# Editing an antibody Fv against a RelE/StbE toxin

The target is a bacterial type II toxin-antitoxin mRNA interferase toxin of the RelE/StbE family.

Target sequence (residues unprefixed): MVLFLTKTFQKNFQKLPKNIQTKVENSLRKIHLNPYTGKKLLGELEGEFSFRLGKYRIIYFIYREKNIWIETVRHRKDVYKKK

Starting Fv (heavy chain H: and light chain L:, each numbered sequentially): VH: QVQLQESGAELVRPGASVKLSCKASGYTFTSFNINWVKQRPGQGLEWIGNIDPEDGETNYNQKFKDKATLTVDKSSNTAYIQLSSPTSEDSAVYYCTRSDGSQAYWGQGTTLTVSA VL: DIQLTQSPALMSASPGEKVTMTCSASSSVFFVYWYQQKPRSSPKPWIYLADFLVSGVPARFSGSGSGTSYSLTISSMEAEDAATYYCQQARIGSTTFGGGTKLELK

The predicted pose of the binder on its target:
């Protein structure tokens, strides 16, 4: 399993409060150990997963069952406004 | 395969501006930042700065802000570092790197020697 | 700015010995990495996210830590493990390397 942090995720992560940054880092370890721990998204976001962290969501997808792409961390109200 | 190919060794006189290059291949150049790292002989690693190839946005270590200028040429998938007014303190190996949070790719390094 | 202090700066170990080296941050850091570097070579990625091995790294290596305190451990020293090890914290706007731990074969 290889975990990739996109440019978009990294920029969003740096804007978060430090206490949220710590929680996001711990969440990435959980996703890395079990990529299917997040909820599978439907509709326009089909094929993507959402990991819940309080008000925030970590959006990611799994490519060829080996590669975990962490796309972004967003406030839950913004999850379906990806574009 | 991801490769970062750096320019060859350089020998310059003090004050003669120099520009080192890093050509990327095997991936979409604009998708990842390029970092530059300095290592003097027998010394540790120093981060100089990085550049986002998509829009040219740069971040510099304050120590190098007046020494180094980072640029990219998207048409050739090449990143550059220009060193102004080199002194003997600038003699080092310069690495370009690309990291994606789990993997890092390093060039082989370019040795710069600044001598009279 | 964040400072990373690696300890010890220099150490030696005989084949088969357990090796532990540390990386201490001046304040909490995230996404800590370790590199192995041998003479005349570029640094090699070794451990990412504090405790995950890069592909091809021997299983005798492990990483641990969080916040301000991180470590790299070799469960049983081998001759090929003699190298300098660097820790790094990575941020888009500010990246810091530790000063390195040189590990020699005794």
């Amino acid at each position: 399993m290889v975990l990739f942090l996109t440019k978009t995720f990294q920029k969003n992560f740096q804007k978060l409060p430090k206490n949220i940054q710590t929680k996001v880092e711990n969440s990435l370890r959980k996703i890395h150990l079990n990529p299917y721990t997040g909820k599978k998204l439907l509709g326009e976001l089909e094929g993507e997963f959402s990991f819940r962290l309080g008000k925030y969501r970590i959006i990611y997808f799994i490519y060829r069952e080996k590669n975990i792409w962490i796309e972004t961390v967003r406030h839950r109200k913004d999850v379906y406004k990806k574009k | 395969q991801v490769q970062l190919q750096e320019s060859g060794a350089e020998l310059v006189r003090p004050g003669a501006s120099v520009k080192l290059s890093c050509k990327a291949s095997g991936y979409t150049f604009t998708s990842f930042n390029i970092n530059w790292v300095k290592q003097r002989p027998g010394q540790g690693l120093e981060w100089i700065g990085n550049i986002d190839p998509e829009d040219g946005e740069t971040n510099y270590n304050q120590k190098f802000k007046d020494k180094a200028t980072l640029t990219v040429d998207k048409s050739s998938n090449t990143a550059y570092i220009q060193l102004s007014s080199p002194t003997s303190e600038d003699s080092a190996v310069y690495y370009c790197t690309r990291s994606d949070g789990s993997q890092a790719y390093w060039g082989q390094g370019t040795t710069l020697t600044v001598s009279a | 700015d964040i400072q990373l202090t690696q300890s010890p700066a220099l150490m030696s170990a005989s084949p088969g010995e357990k090796v532990t080296m540390t990386c201490s941050a001046s304040s909490s850091v995230f996404f800590v990495y370790w590199y192995q570097q041998k003479p005349r070579s570029s640094p090699k990625p070794w451990i990412y996210l504090a405790d995950f091995l890069v592909s091809g790294v021997p299983a005798r290596f492990s990483g641990s830590g969080s916040g301000t305190s991180y470590s790299l451990t070799i469960s049983s020293m081998e001759a090929e493990d003699a190298a300098t090890y660097y820790c790094q914290q990575a941020r888009i706007g500010s990246t810091t390397f530790g000063g390195g731990t040189k590990l020699e074969l005794k």

All structures here are computed, so every binding effect is a prediction rather than a measurement.

## Design 1

True or false: E to D at position H:54, D to Y at H:100 and G to Y at H:101 would favor binding over the starting design.

Result: False; predicted binding falls sharply, and no reliable pose emerges. In the incumbent, H:E54 in CDR-H2 salt-bridges target K7, while H:D100 and H:G101 in CDR-H3 lie along the L3–L5 strand. Two tyrosines may crowd that strand.

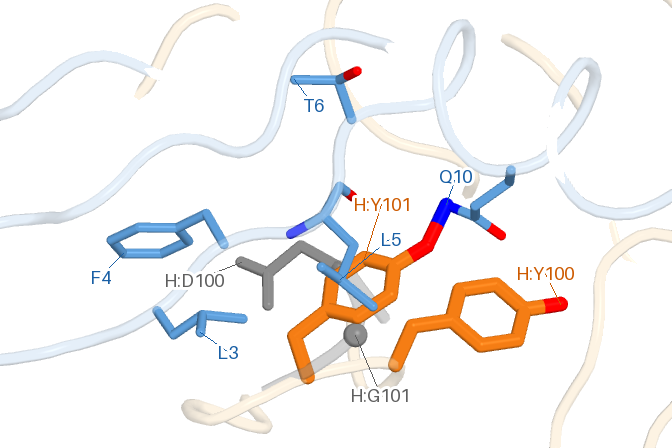
Tyrosines at H:100 and H:101 by target L3–L5, with old side chains gray, new ones orange and target residues blue. Here and below, any dashes link polar atoms that lie close in one sampled model; the description keeps to bonds found in a majority of the models.

## Design 2

True or false: E to W at H:54, S to V at H:102 and Y to S at L:48 weaken binding.

Result: True, it is predicted to be much weaker. The K7 salt bridge disappears, as do hydrogen bonds from H:S102 to the target L3 backbone and from framework L:Y48 to H32. The replacements only graze the target, and unedited light-chain residues lose contacts too.

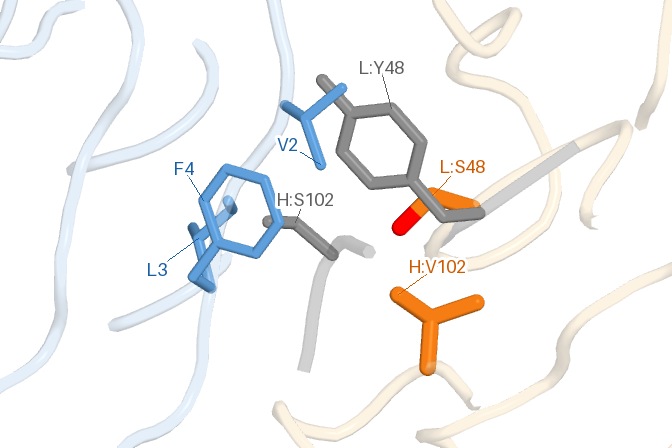
Valine at H:102 and serine at L:48 by target V2–F4, with the old binder overlaid on the new pose.

## Design 3

After F to R at L:30, F to Q at L:31 and Y to S at L:48, is binding more or less avid?

Result: Far less avid, the prediction suggests, with no trustworthy pose. In CDR-L1, L:F30 rests on target F13, Q21, T22 and E25, and L:F31 on L5, F9, F13 and L28. Polar replacements probably suit the latter, hydrophobic patch poorly.

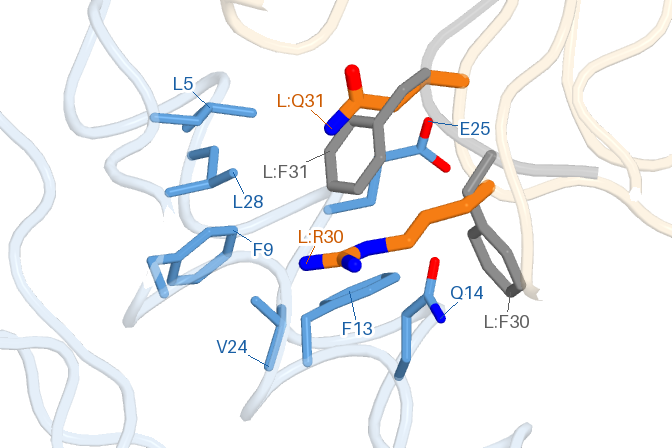
Arginine at L:30 and glutamine at L:31, overlaid on the earlier pose by target F9, F13 and E25.

## Design 4

True or false: N to S at H:33, D to L at H:100 and G to P at H:101 would improve on the incumbent.

Result: False; modeled binding is far worse and the pose uncertain. H:N33 in CDR-H1 only brushes K7, but H:D100 pairs backbone to backbone with target L5. A rigid proline next door could distort that pairing.

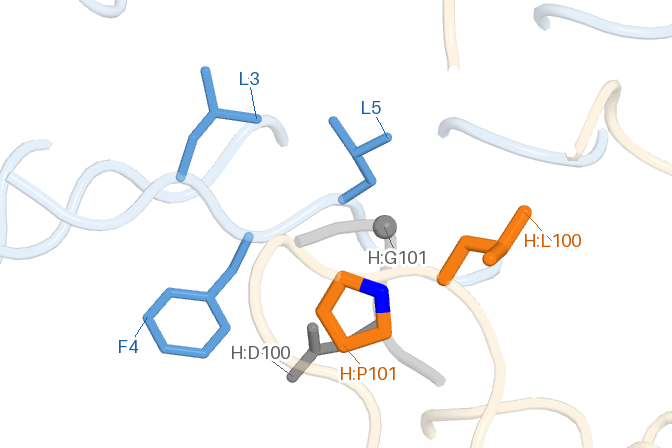
Leucine at H:100 and proline at H:101 by target L3–L5.

## Design 5

True or false: D to L at H:52, V to I at L:29 and D to E at L:51 make a weaker binder.

Result: True, much weaker by prediction, with no dependable placement. H:D52 salt-bridges target K7 and K11, which uncharged leucine cannot do. The longer glutamate may also misalign the bridge from L:D51 in CDR-L2 to R29.

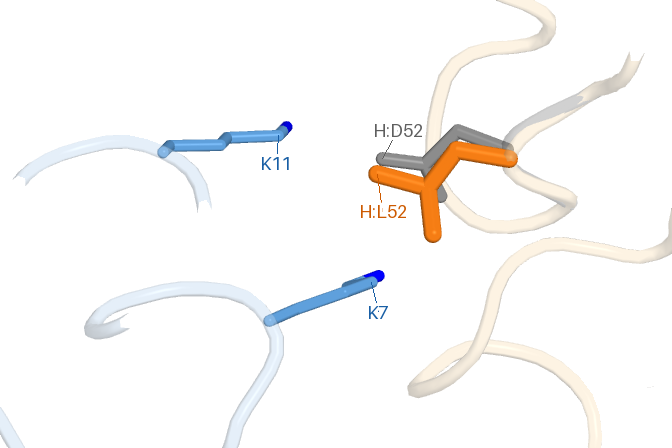
Leucine at H:52, overlaid on the earlier pose by target K7 and K11.

## Design 6

Do T to I at H:30, S to Y at H:31 and L to G at L:49 raise or lower avidity?

Result: They lower predicted avidity greatly, leaving the pose unresolved. L:L49 lies against target L3 and hydrogen-bonds to R29 through its backbone. Glycine removes that hydrophobic side chain, while the CDR-H1 edits add bulk near K7.

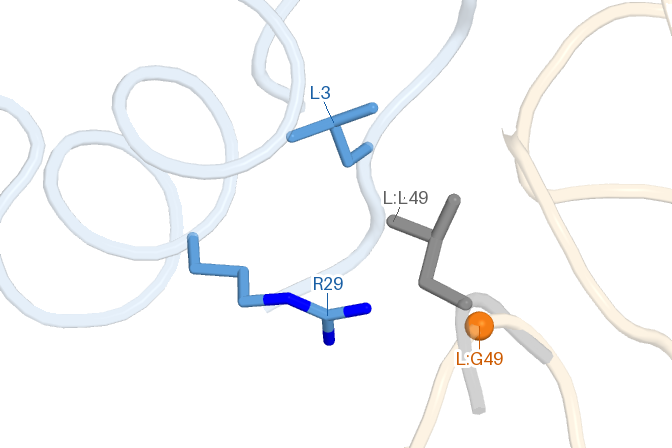
Glycine at L:49, overlaid on the earlier pose by target L3 and R29.

## Design 7

True or false: S to A at H:102, L to S at L:49 and I to V at L:92 would favor binding.

Result: False; they are predicted to disfavor it strongly, and no convincing pose appears. Alanine lacks the hydroxyl that bonds to the target L3 backbone, and serine offers L3 less hydrophobic surface. Valine trims the CDR-L3 side chain that meets Q10, K11 and Q14.

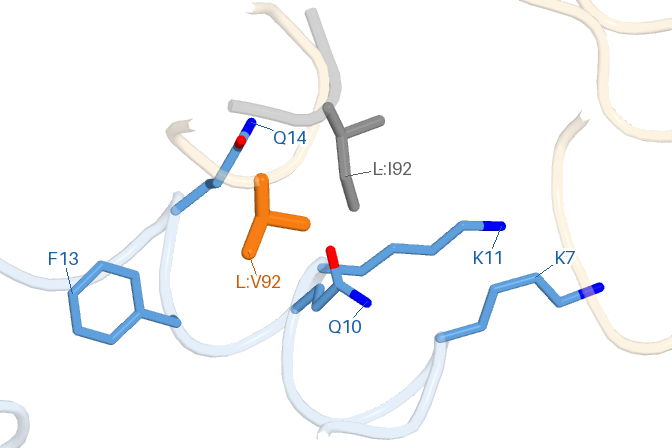
Valine at L:92, overlaid on the earlier pose by target Q10, K11 and Q14.

## Design 8

True or false: T to N at H:30, G to I at H:101 and Y to N at L:48 weaken binding.

Result: True, predicted binding drops steeply, without a reliable pose. Isoleucine may crowd the strand that H:G101 skims, and asparagine may be too short to reach H32 as L:Y48 does.

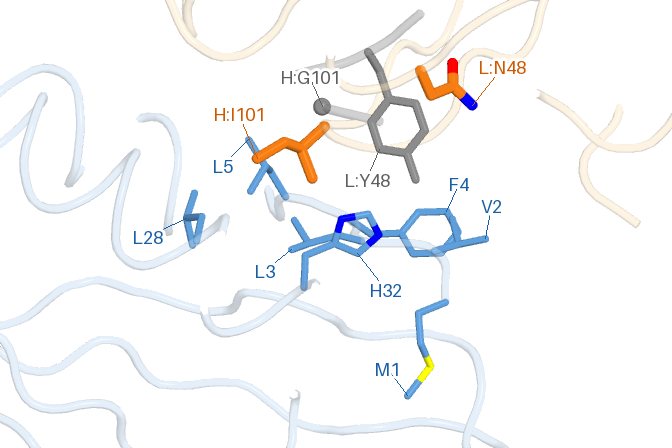
Isoleucine at H:101 and asparagine at L:48 by target L3–L5 and H32.

## Design 9

After D to S at H:100, R to V at L:91 and I to L at L:92, is binding more or less avid?

Result: More avid, the prediction suggests, and this becomes the incumbent. H:S100 hydrogen-bonds to the target L5 backbone, while H:F32 and H:Q103 take over the contact with F4. L:V91 rests on Q14, which arginine only brushed; L:L92 keeps Q10 and K11 but loses Q14. Removing a positive charge near this lysine-rich helix may help, though no edit is tested alone.

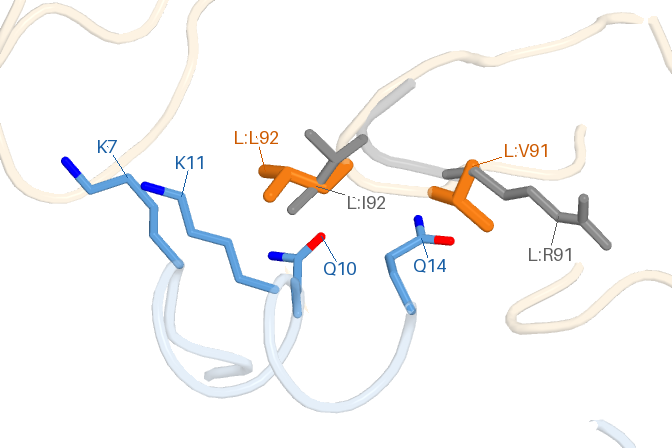
Valine at L:91 and leucine at L:92 by target Q10, K11 and Q14.

## Design 10

True or false: D to E at H:52, S to L at H:100 and L to T at L:92 would improve on the incumbent.

Result: False; predicted binding is far poorer and the pose unsettled. Leucine cannot supply serine's side-chain bond to target L5. Glutamate keeps the charge facing K7 but may overreach, and threonine offers Q10 and K11 less hydrophobic surface.

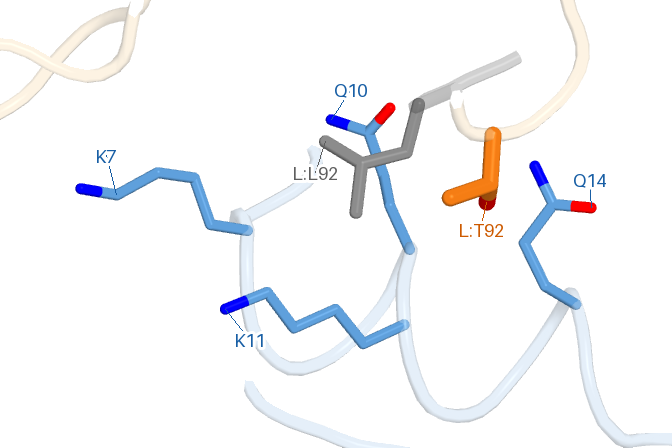
Threonine at L:92, overlaid on the earlier pose by target Q10 and K11.

## Design 11

True or false: T to I at H:30, G to A at H:101 and S to N at H:102 make a weaker binder.

Result: True, much weaker in the model. H:I30 preserves the backbone bond to K7, and H:A101 gains contact with F4. However, H:N102 rests on V2 and loses serine's hydrogen bonds to target L3. The new packing apparently cannot replace that strand pairing.

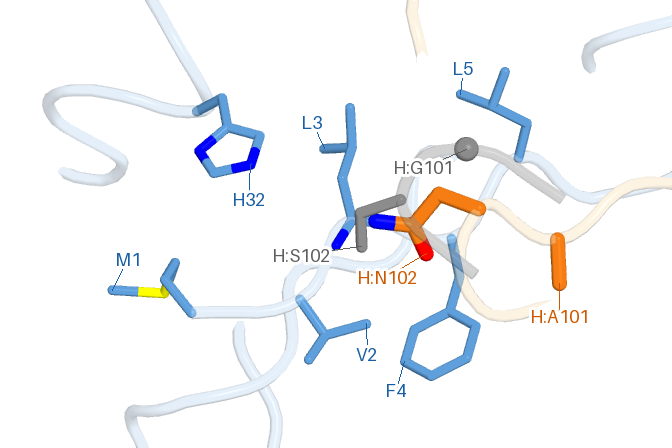
Alanine at H:101 and asparagine at H:102 by target V2, L3 and F4.

## Design 12

Do S to K at L:28, F to S at L:31 and L to F at L:92 raise or lower avidity?

Result: Predicted avidity plunges, and no credible pose remains. Serine probably leaves the hydrophobic patch under L:F31 uncovered. L:S28 lies near target K18, which lysine could repel, and phenylalanine adds bulk by Q10 and K11.

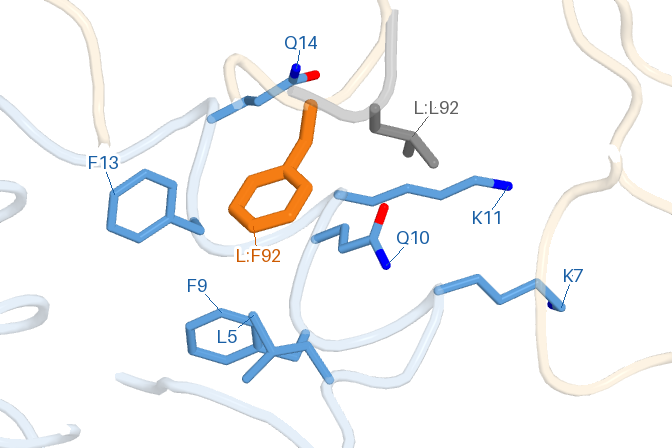
Phenylalanine at L:92 by target Q10, K11 and Q14.

## Design 13

True or false: N to Q at H:33, G to S at H:101 and F to Y at L:30 would favor binding.

Result: False; they are predicted to disfavor it heavily. L:Y30 adds hydrogen bonds to T22 and the K18 backbone, H:Q33 meets K7, and H:S101 meets F4. Yet H:S100 loses its bond to target L5, and L:F31 its packing against E25. Those losses may outweigh the gains, but the contacts do not settle it.

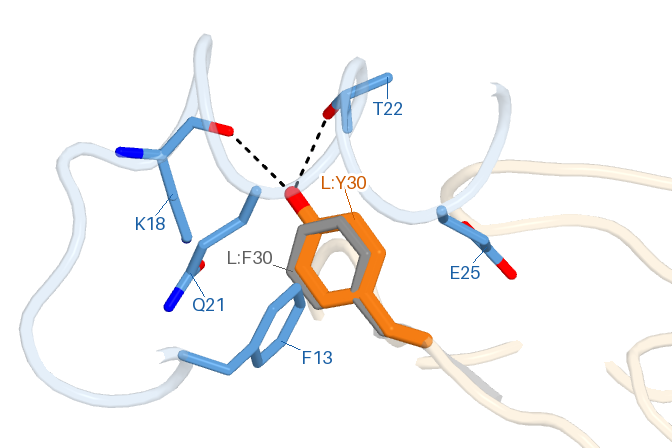
Tyrosine at L:30 by target F13, K18 and T22.

## Design 14

True or false: E to K at H:54, F to T at L:31 and L to A at L:92 weaken binding.

Result: True, it is predicted to be far weaker, with no firm pose. Lysine puts a like charge opposite target K7, and threonine probably cannot span F9, F13 and L28. Alanine shortens the side chain facing Q10 and K11.

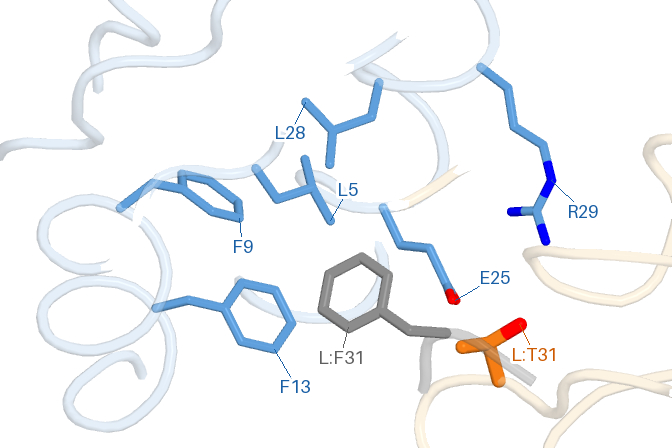
Threonine at L:31, overlaid on the earlier pose by target F9, F13 and L28.

## Design 15

After G to W at H:101, S to V at H:102 and L to H at L:92, is binding more or less avid?

Result: Much less avid by prediction, and the placement is doubtful. Tryptophan may not fit beside the strand, and valine lacks the hydroxyl that bonds to target L3. Histidine brings a polar ring to Q10 and K11.

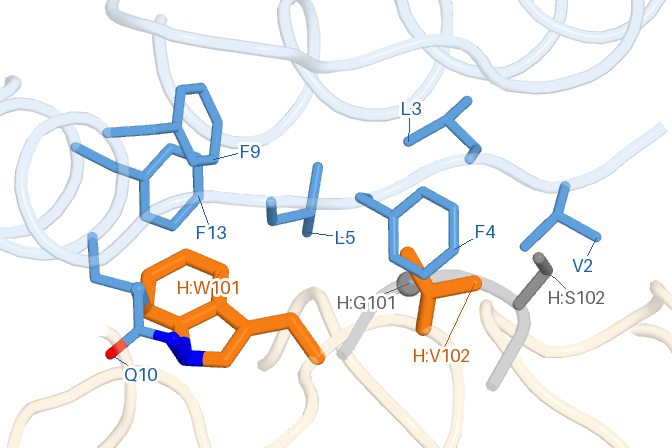
Tryptophan at H:101 and valine at H:102 by target L3–L5.

## Design 16

True or false: F to Q at L:31, A to D at L:50 and L to H at L:92 would improve on the incumbent.

Result: False; modeled binding is far worse, with no reliable pose. Aspartate could attract target R29, which L:A50 grazes, but any benefit is probably swamped by losing the ring of L:F31.

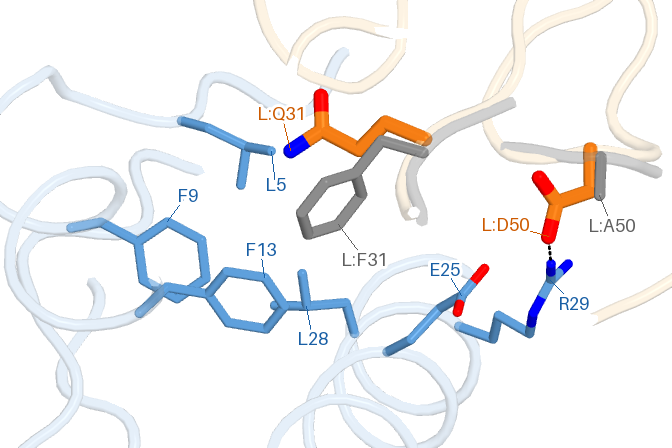
Glutamine at L:31 and aspartate at L:50 by target F13, L28 and R29.

## Design 17

True or false: S to D at H:31, A to L at H:104 and L to A at L:92 make a weaker binder.

Result: False, it is predicted to be stronger and becomes the incumbent. L:A92 gives up K11 but keeps Q10, packs against Q14 and restores the backbone bond to it. Alanine's presence in design 14 therefore probably does not explain that loss. H:D31 only brushes K7 and W69, though its charge may suit the lysine. Neither residue at H:104 holds a lasting target contact, and no single edit can take the credit.

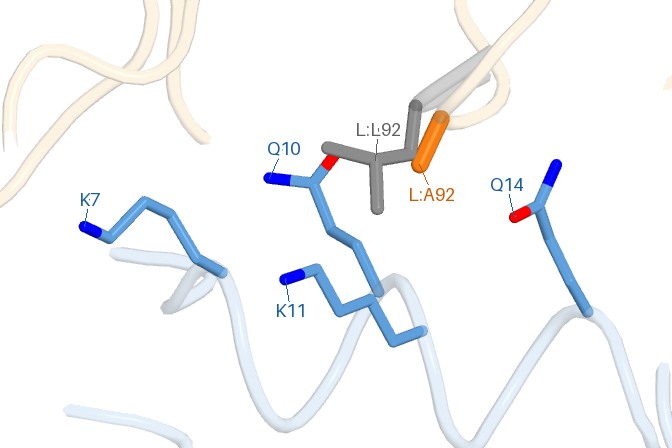
Alanine at L:92 by target Q10, K11 and Q14.

## What the target wants

Design 17 is the best overall, carrying H:D31, H:S100, H:L104, L:V91 and L:A92. Its predicted binding far exceeds the starting design's, with moderate confidence in the interface.

Final sequence: VH: QVQLQESGAELVRPGASVKLSCKASGYTFTDFNINWVKQRPGQGLEWIGNIDPEDGETNYNQKFKDKATLTVDKSSNTAYIQLSSPTSEDSAVYYCTRSSGSQLYWGQGTTLTVSA VL: DIQLTQSPALMSASPGEKVTMTCSASSSVFFVYWYQQKPRSSPKPWIYLADFLVSGVPARFSGSGSGTSYSLTISSMEAEDAATYYCQQAVAGSTTFGGGTKLELK

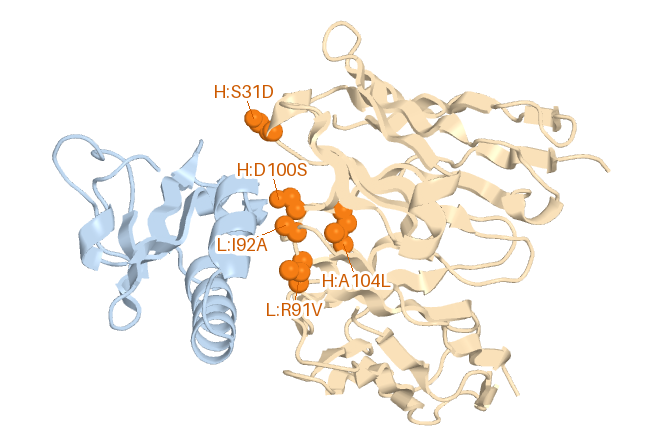
The final complex, with the target pale blue, the binder pale orange and changed side chains as orange spheres.

Because edits always come in groups, advice on single positions is an inference. Along the target's V2–L5 strand, the predictions favor a compact loop that hydrogen-bonds to the backbone: serines at H:100 and H:102, with glycine between. H:F32 and H:Q103 cover F4.

On the helices, they favor phenylalanines at L:30 and L:31, the latter over F9, F13 and L28. Acids at H:52, H:54 and H:57 meet K7 and K11, and L:D51 meets R29. Aromatic L:Y48 and L:F52 rest against H32, while valine at L:91 and alanine at L:92 suit the surface around Q10 and Q14.

The predictions argue against any side chain at H:101, bulk at H:100, small or polar replacements for L:F31, and losing the H:102 hydroxyl or the acids facing the target's lysines.